Fitting a helical minibinder to a bacterial SH3 domain

An exposed patch of aromatic rings mixed with acidic side chains poses an awkward chemical problem. A binder has to displace water from the rings while leaving the neighboring polar groups with hydrogen-bond partners. That was the task set by the target here, an SH3 domain-containing protein from Enterobacteriaceae, and the starting point was a helical minibinder of 85 residues. All the structures and binding effects that follow were computed by a structure prediction model, and none was measured at the bench.

Target sequence: MTSLLRFTARDSHLSQYPDPLSFTRVTSLIIHEKYEGVEEWENWFYCTIPGQTGGWVPGQILARDEGTYRGLALEDYSARELEVKKGDKLVGLKSLNGWMWCERLSDGQSGWVPLSLLHQHTTENL

Starting binder sequence: SEEERYRRFLERFQEEMRGRYSQHVQMSFNYIVMQFFKKNEGKISDEDLEYLFEALSEILDNNPVQEIPEAMEELLRRMSERLNQ

Predicted starting complex, target first:
Amino acid sequence: MTSLLRFTARDSHLSQYPDPLSFTRVTSLIIHEKYEGVEEWENWFYCTIPGQTGGWVPGQILARDEGTYRGLALEDYSARELEVKKGDKLVGLKSLNGWMWCERLSDGQSGWVPLSLLHQHTTENL
Amino acid sequence: SEEERYRRFLERFQEEMRGRYSQHVQMSFNYIVMQFFKKNEGKISDEDLEYLFEALSEILDNNPVQEIPEAMEELLRRMSERLNQ
């Protein structure tokens, strides 16, 4: 996390992810395949960890060894999405692959929100 | 080619899902179909693909999102069994 950005949600986002994959930095993962089905979703990998439903992980946070099915988490990660409504105020911490990890100001809940739904405020207009 | 037929199917299925589900849900649903294609390469006719698309569309329309993966897996398991008879 390099800086905090302030956003207002331009539209709603509903979470459809009942059991999101979650892990901490240096967790060992099984990396199955890179997503190659739809052109606009680049650099996503399907990963599993014992005891959790598998999930999609941005490749930027994975260390992968050639010729193995094992990878290592370079960062803490959760696939949890944040449900938002139009007008919700959010603080964004980091973006990966078109998503922003946000905290909702009203209750402090956190999760990924699509960048396309976010209106970024200037630093001068808090 | 076989790869091109499957790619076109996945694009069509993606369009069916667009606006209905989040990105990661769509990726997961496509991934399930991709694994079916990989397992049954060379055995899937155009008629099978049309049946599959219609059946998948029915599953999307009649199930809550949480139940869709299981319904898809059951459909694909039955189709795999039929393809190997």

On the target, strands supplied Glu33, Trp44, Tyr46, Trp56 and Trp99, while loops supplied Gln16, Tyr17, Trp41, Glu81 and the stretch from Tyr35 to Glu39. The binder laid its second helix across this surface, with its first helix, the connecting loop and its fourth helix at the edges. Each candidate was made from the best design so far, called the template, and compared with it.

The first candidate carried Tyr31→His in the binder's second helix, where the tyrosine had packed against the target's Glu33, Tyr46 and Trp56. Predicted affinity fell below the template's. The histidine hydrogen-bonded to Glu33 and still touched Trp56, but no longer reached Tyr46, and the binder's Gln23 lost its hold on the target's Trp99. A smaller, more polar ring probably covered this aromatic patch less well, and the new hydrogen bond did not compensate.

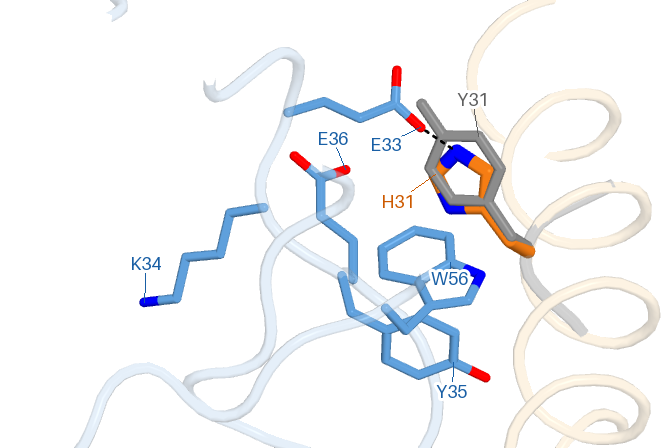
Tyr31→His near the target's Glu33, Tyr35 and Trp56, with the old binder laid onto the new pose, the old side chain in gray, the new one in orange and target residues in blue. Here and below, any dashes link polar atoms that lie close in one sampled model; the description keeps to bonds found in a majority of the models.

One turn along that helix, Gln35→Leu replaced a binder glutamine that only grazed the target's Glu33. In the model, this appeared to impair binding. No reliable pose emerged, so the explanation is tentative, but leucine has nothing to offer a carboxylate, whereas an amide can donate a hydrogen bond.

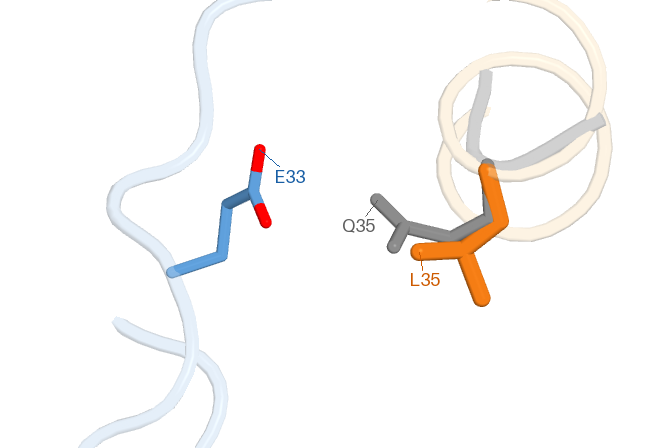
Gln35→Leu and the target's Glu33.

The binder's Lys38, farther along the same helix, formed a salt bridge with the target's Glu33. With Lys38→Asn, predicted binding came out weaker than for the template. The variant could not be placed with confidence. Asparagine is shorter and uncharged, so loss of the attraction to Glu33 was a plausible cause.

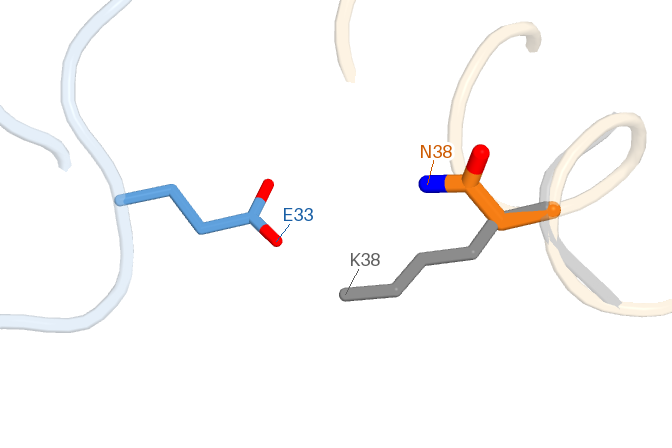
Lys38→Asn beside the target's Glu33, with the variant laid onto the earlier design's pose.

Ser28→Thr altered a second-helix residue that hydrogen-bonded to the target's Trp56. This candidate outperformed the template in predicted binding and took its place. Threonine kept the bond to Trp56, while the binder's His24 lost one to the target's Glu81. The contacts did not explain the gain, though the added methyl group may have helped hold the hydroxyl in a useful orientation.

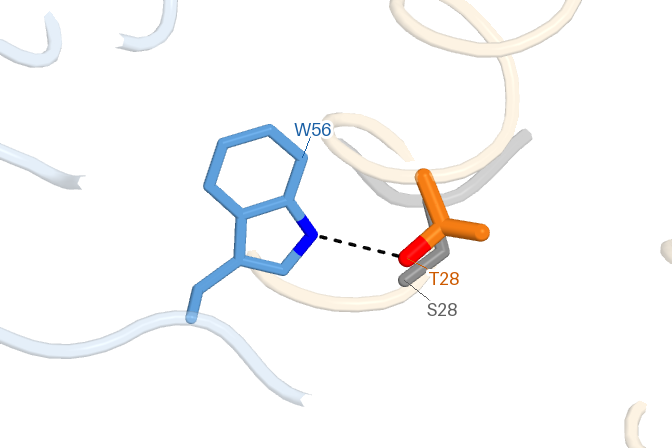
Ser28→Thr and the target's Trp56.

Next door, Met27→Gln changed a binder side chain that nestled among the target's Tyr35, Trp41, Trp44 and Trp56. Predicted affinity dropped far below the template's, and the model found no dependable pose. Glutamine has roughly the length of methionine, but its amide is costly to take out of water, and an aromatic pocket probably offered too little in return.

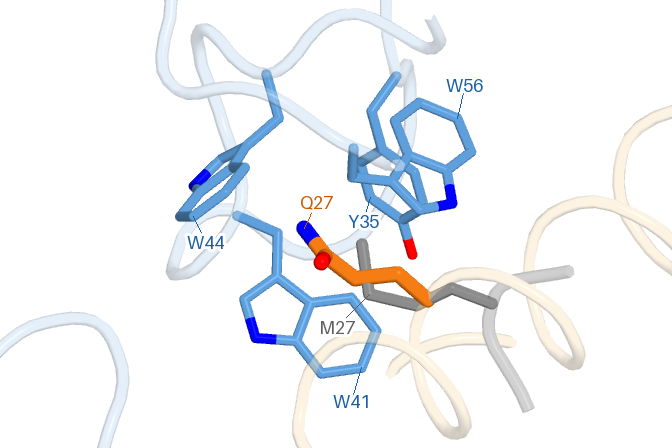
Met27→Gln among the target's Tyr35, Trp41, Trp44 and Trp56.

In the loop leading into the second helix, the binder's Ser22 made a backbone hydrogen bond to the target's Gln16. Ser22→Tyr appeared to impair modelled binding severely. Yet the tyrosine kept that bond, packed against Gln16 and His13 of the target, and hydrogen-bonded to His13, so the contacts did not account for the loss. One possibility is that a bulky ring suited the start of the helix poorly, since small hydroxyl side chains often stabilize such positions.

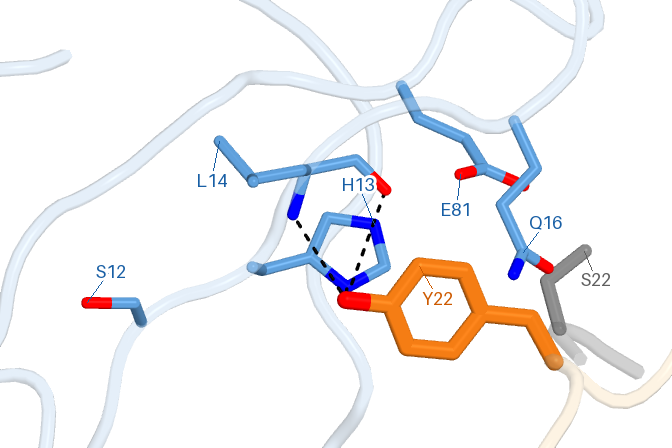
Ser22→Tyr near the target's His13, Gln16 and Glu81.

The binder's first helix held Leu10, which only brushed the target's Val38. With Leu10→His, predicted binding was about equal to the template's. The histidine packed against the target's Gly37 and Val38 and hydrogen-bonded to Glu39, and the bond from the binder's His24 to the target's Glu81 returned. Contacts at an exposed rim may do little more than replace those with water. The substitution was not kept.

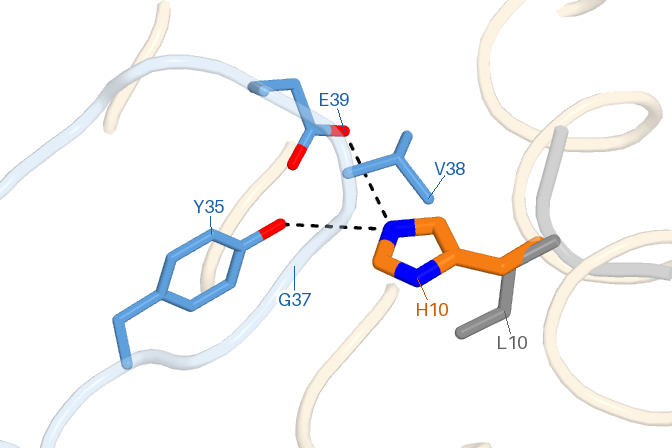
Leu10→His beside the target's Gly37, Val38 and Glu39.

Tyr21→Arg changed a binder loop residue that lay in faint contact with the target's Gln16. This candidate underperformed the template in the prediction. Arginine touched Gln16 just as lightly, but the binder's neighboring Arg20 lost its backbone hydrogen bond to that residue. The tyrosine may therefore have helped by shaping the loop.

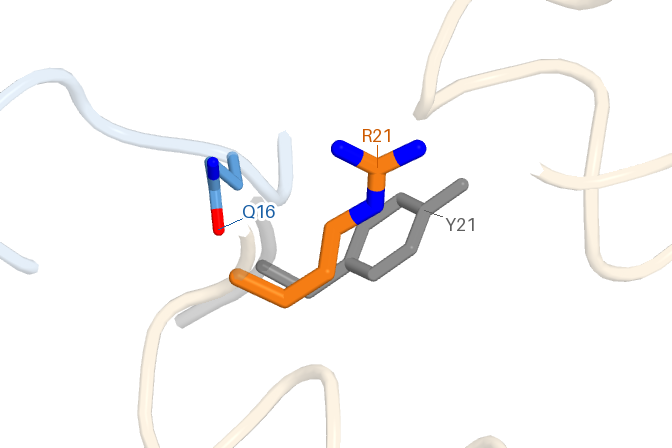
Tyr21→Arg and the target's Gln16.

Tyr31→Asn returned to the binder tyrosine that rested on the target's Glu33, Tyr46 and Trp56. Predicted affinity diminished sharply relative to the template, and no trustworthy pose was obtained. Asparagine is smaller and more polar than histidine, so the two results together suggested a need for reach and nonpolar surface here.

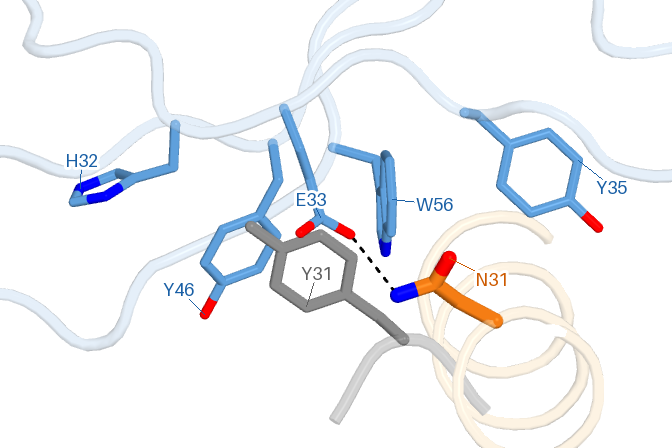
Tyr31→Asn near the target's Glu33, Tyr46 and Trp56.

The next candidate combined Ser22→Thr in the binder's loop with Asn30→Gln in its second helix. The serine had bonded through the backbone to the target's Gln16, and the asparagine had hydrogen-bonded to the target's Tyr35. The pair appeared to enhance modelled binding, and both substitutions entered the template. Thr22 kept the backbone bond and added packing on Gln16, as did the binder's Tyr21. Gln30 kept the bond to Tyr35 and, being longer, also reached the backbone of the target's Val38. Either modest enlargement could have helped, and neither was tested alone.

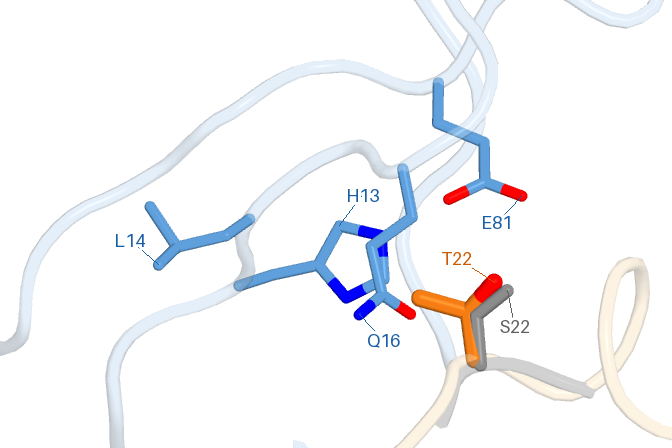
Ser22→Thr near the target's His13, Gln16 and Glu81.

Leu10→Lys put a positive charge on the binder's first helix, where leucine had scarcely met the target's Val38. Predicted binding came out level with the template's, and the leucine stayed. Lysine found no lasting partner, and some contacts elsewhere lapsed, including the hydrogen bonds from the binder's Gln14 and Gln30 to the target's Glu39 and Tyr35, respectively. As with histidine, the result suggested that position 10 contributed little.

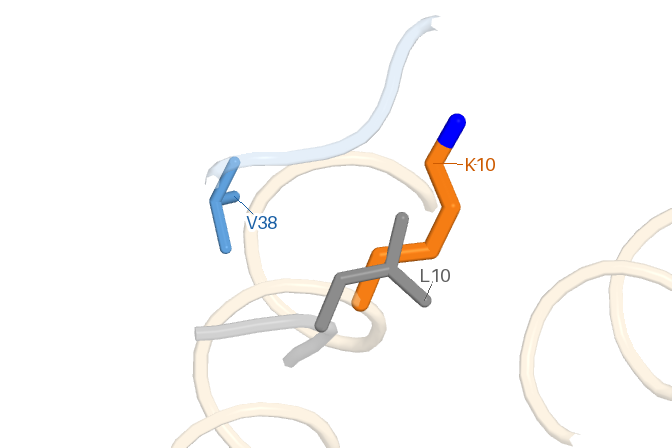
Leu10→Lys and the target's Val38.

Met27→His offered a ring in place of the binder methionine enclosed by the target's Tyr35, Trp41, Trp44 and Trp56. This candidate fell far short of the template in predicted binding and had no convincing pose. Histidine can stack with aromatic residues, but it is rigid and polar, and the pocket seemed no more receptive to it than to glutamine.

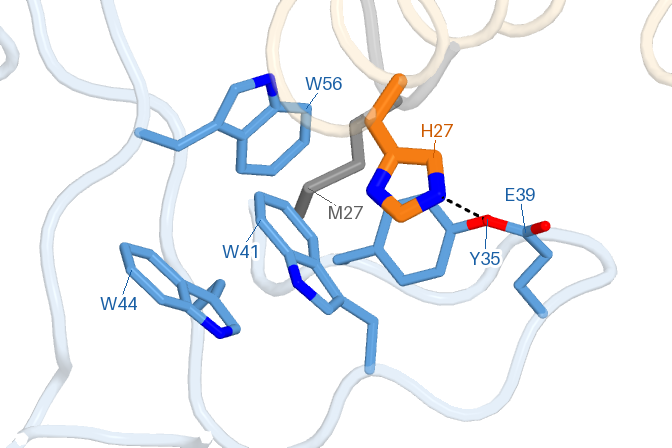
Met27→His among the target's Tyr35, Trp41, Trp44 and Trp56.

On the binder's fourth helix, Gln66→Ser shortened a side chain that packed against the target's Pro18. Predicted affinity stayed about where it was, and the template was unchanged. Serine hardly reached the proline, which implied that this outlying contact was worth little.

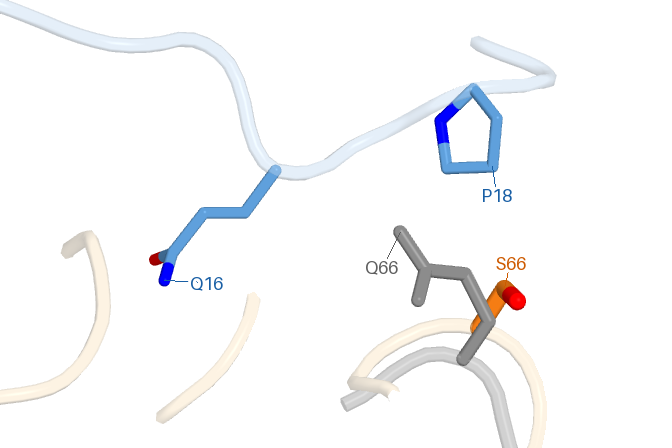
Gln66→Ser near the target's Gln16 and Pro18.

The binder's Gln14, in the first helix, packed against the target's Val38 and Glu39 and hydrogen-bonded to the latter. Gln14→Leu appeared to weaken modelled binding. Leucine preserved the packing but could not make the hydrogen bond. The binder's Gln30 also lost its bond to the target's Val38 backbone, although His24 regained its bond to the target's Glu81. As at binder position 35, a nonpolar group seemed a poor substitute for an amide beside a glutamate.

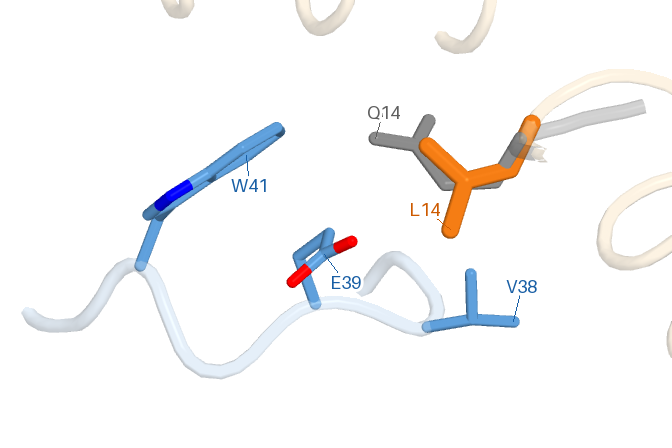
Gln14→Leu beside the target's Val38, Glu39 and Trp41.

Two second-helix methionines changed together in Met27→Leu and Met34→Lys. The first had filled the target's pocket of Tyr35, Trp41, Trp44 and Trp56, while the second had lightly touched the target's Glu36 and Gly37. With both substitutions, predicted binding came out much weaker than for the template, and the pose was uncertain. Branched leucine may have fitted the pocket badly despite being nonpolar, but the lysine could also have been responsible.

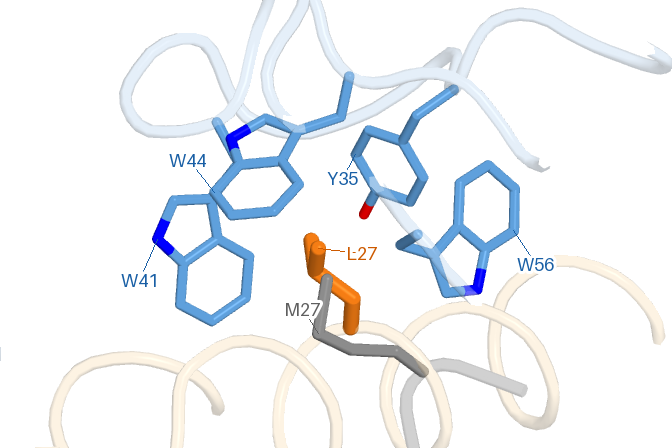
Met27→Leu among the target's Tyr35, Trp41, Trp44 and Trp56.

Tyr31→Met removed the binder ring that lay against the target's Glu33, Tyr46 and Trp56. This candidate surpassed the template in predicted binding and replaced it. Methionine kept all of those partners. The binder's Thr22 also gained a hydrogen bond to the target's Gln16, and His24 gained backbone hydrogen bonds with the target's Tyr17 and Trp56. An aromatic ring was evidently dispensable. A long, flexible, nonpolar chain probably supplied the coverage that histidine and asparagine lacked while letting the helix settle more comfortably.

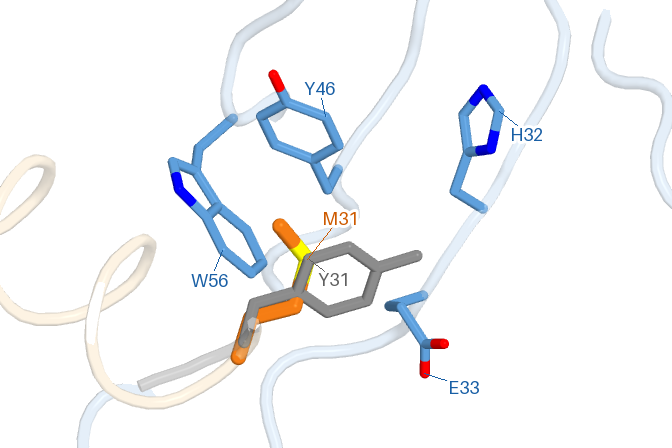
Tyr31→Met near the target's Glu33, Tyr46 and Trp56.

Thr28→Met exchanged the binder hydroxyl that bonded to the target's Trp56 for a longer nonpolar chain. Predicted affinity fell steeply from the template's, and the model could not settle on a pose. Since both serine and threonine had been accommodated, the likely causes were crowding, loss of the hydrogen bond, or both.

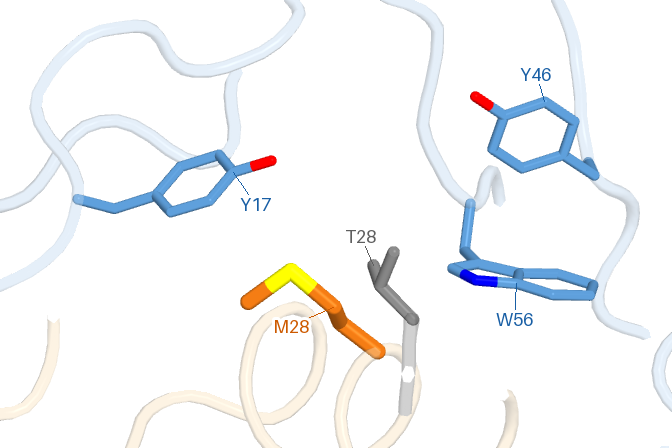
Thr28→Met near the target's Tyr17, Tyr46 and Trp56.

The best design overall was therefore the template carrying Ser22→Thr, Ser28→Thr, Asn30→Gln and Tyr31→Met. Its predicted binding was far better than the starting binder's, and its interface was modelled with confidence.

Final binder sequence: SEEERYRRFLERFQEEMRGRYTQHVQMTFQMIVMQFFKKNEGKISDEDLEYLFEALSEILDNNPVQEIPEAMEELLRRMSERLNQ

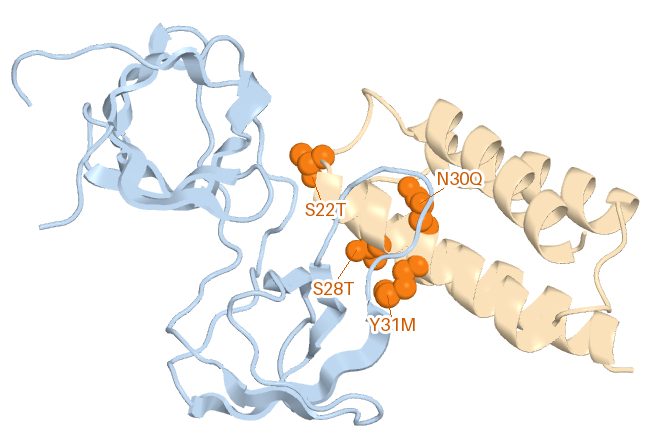
The whole final complex, with the target in pale blue, the binder in pale orange and the side chains that differ from the start as orange spheres.

For this target, the predictions favored a helix with flexible nonpolar side chains at binder positions 27 and 31. Methionine served at both, one among the target's Tyr35, Trp41, Trp44 and Trp56 and the other against Glu33, Tyr46 and Trp56. Position 28 called for a small hydroxyl residue, preferably threonine, to bond with the target's Trp56. The binder's Gln23 and His24 also lay in the aromatic core, near the target's Trp99, but were never varied.

Around that core, the predictions favored polar partners: glutamine at binder position 14 for the target's Glu39, and glutamine at 35 and lysine at 38 on the side facing Glu33, although the lysine's salt bridge was not evident in the final model. Thr22 and Gln30 were favored as a pair, with Tyr21 retained in the loop, while binder positions 10 and 66 tolerated the changes tried. The choices to avoid, on these predictions, were polar replacements at 27 and 31, bulk at 22 and 28, and leucine in place of the glutamines facing the target's acids.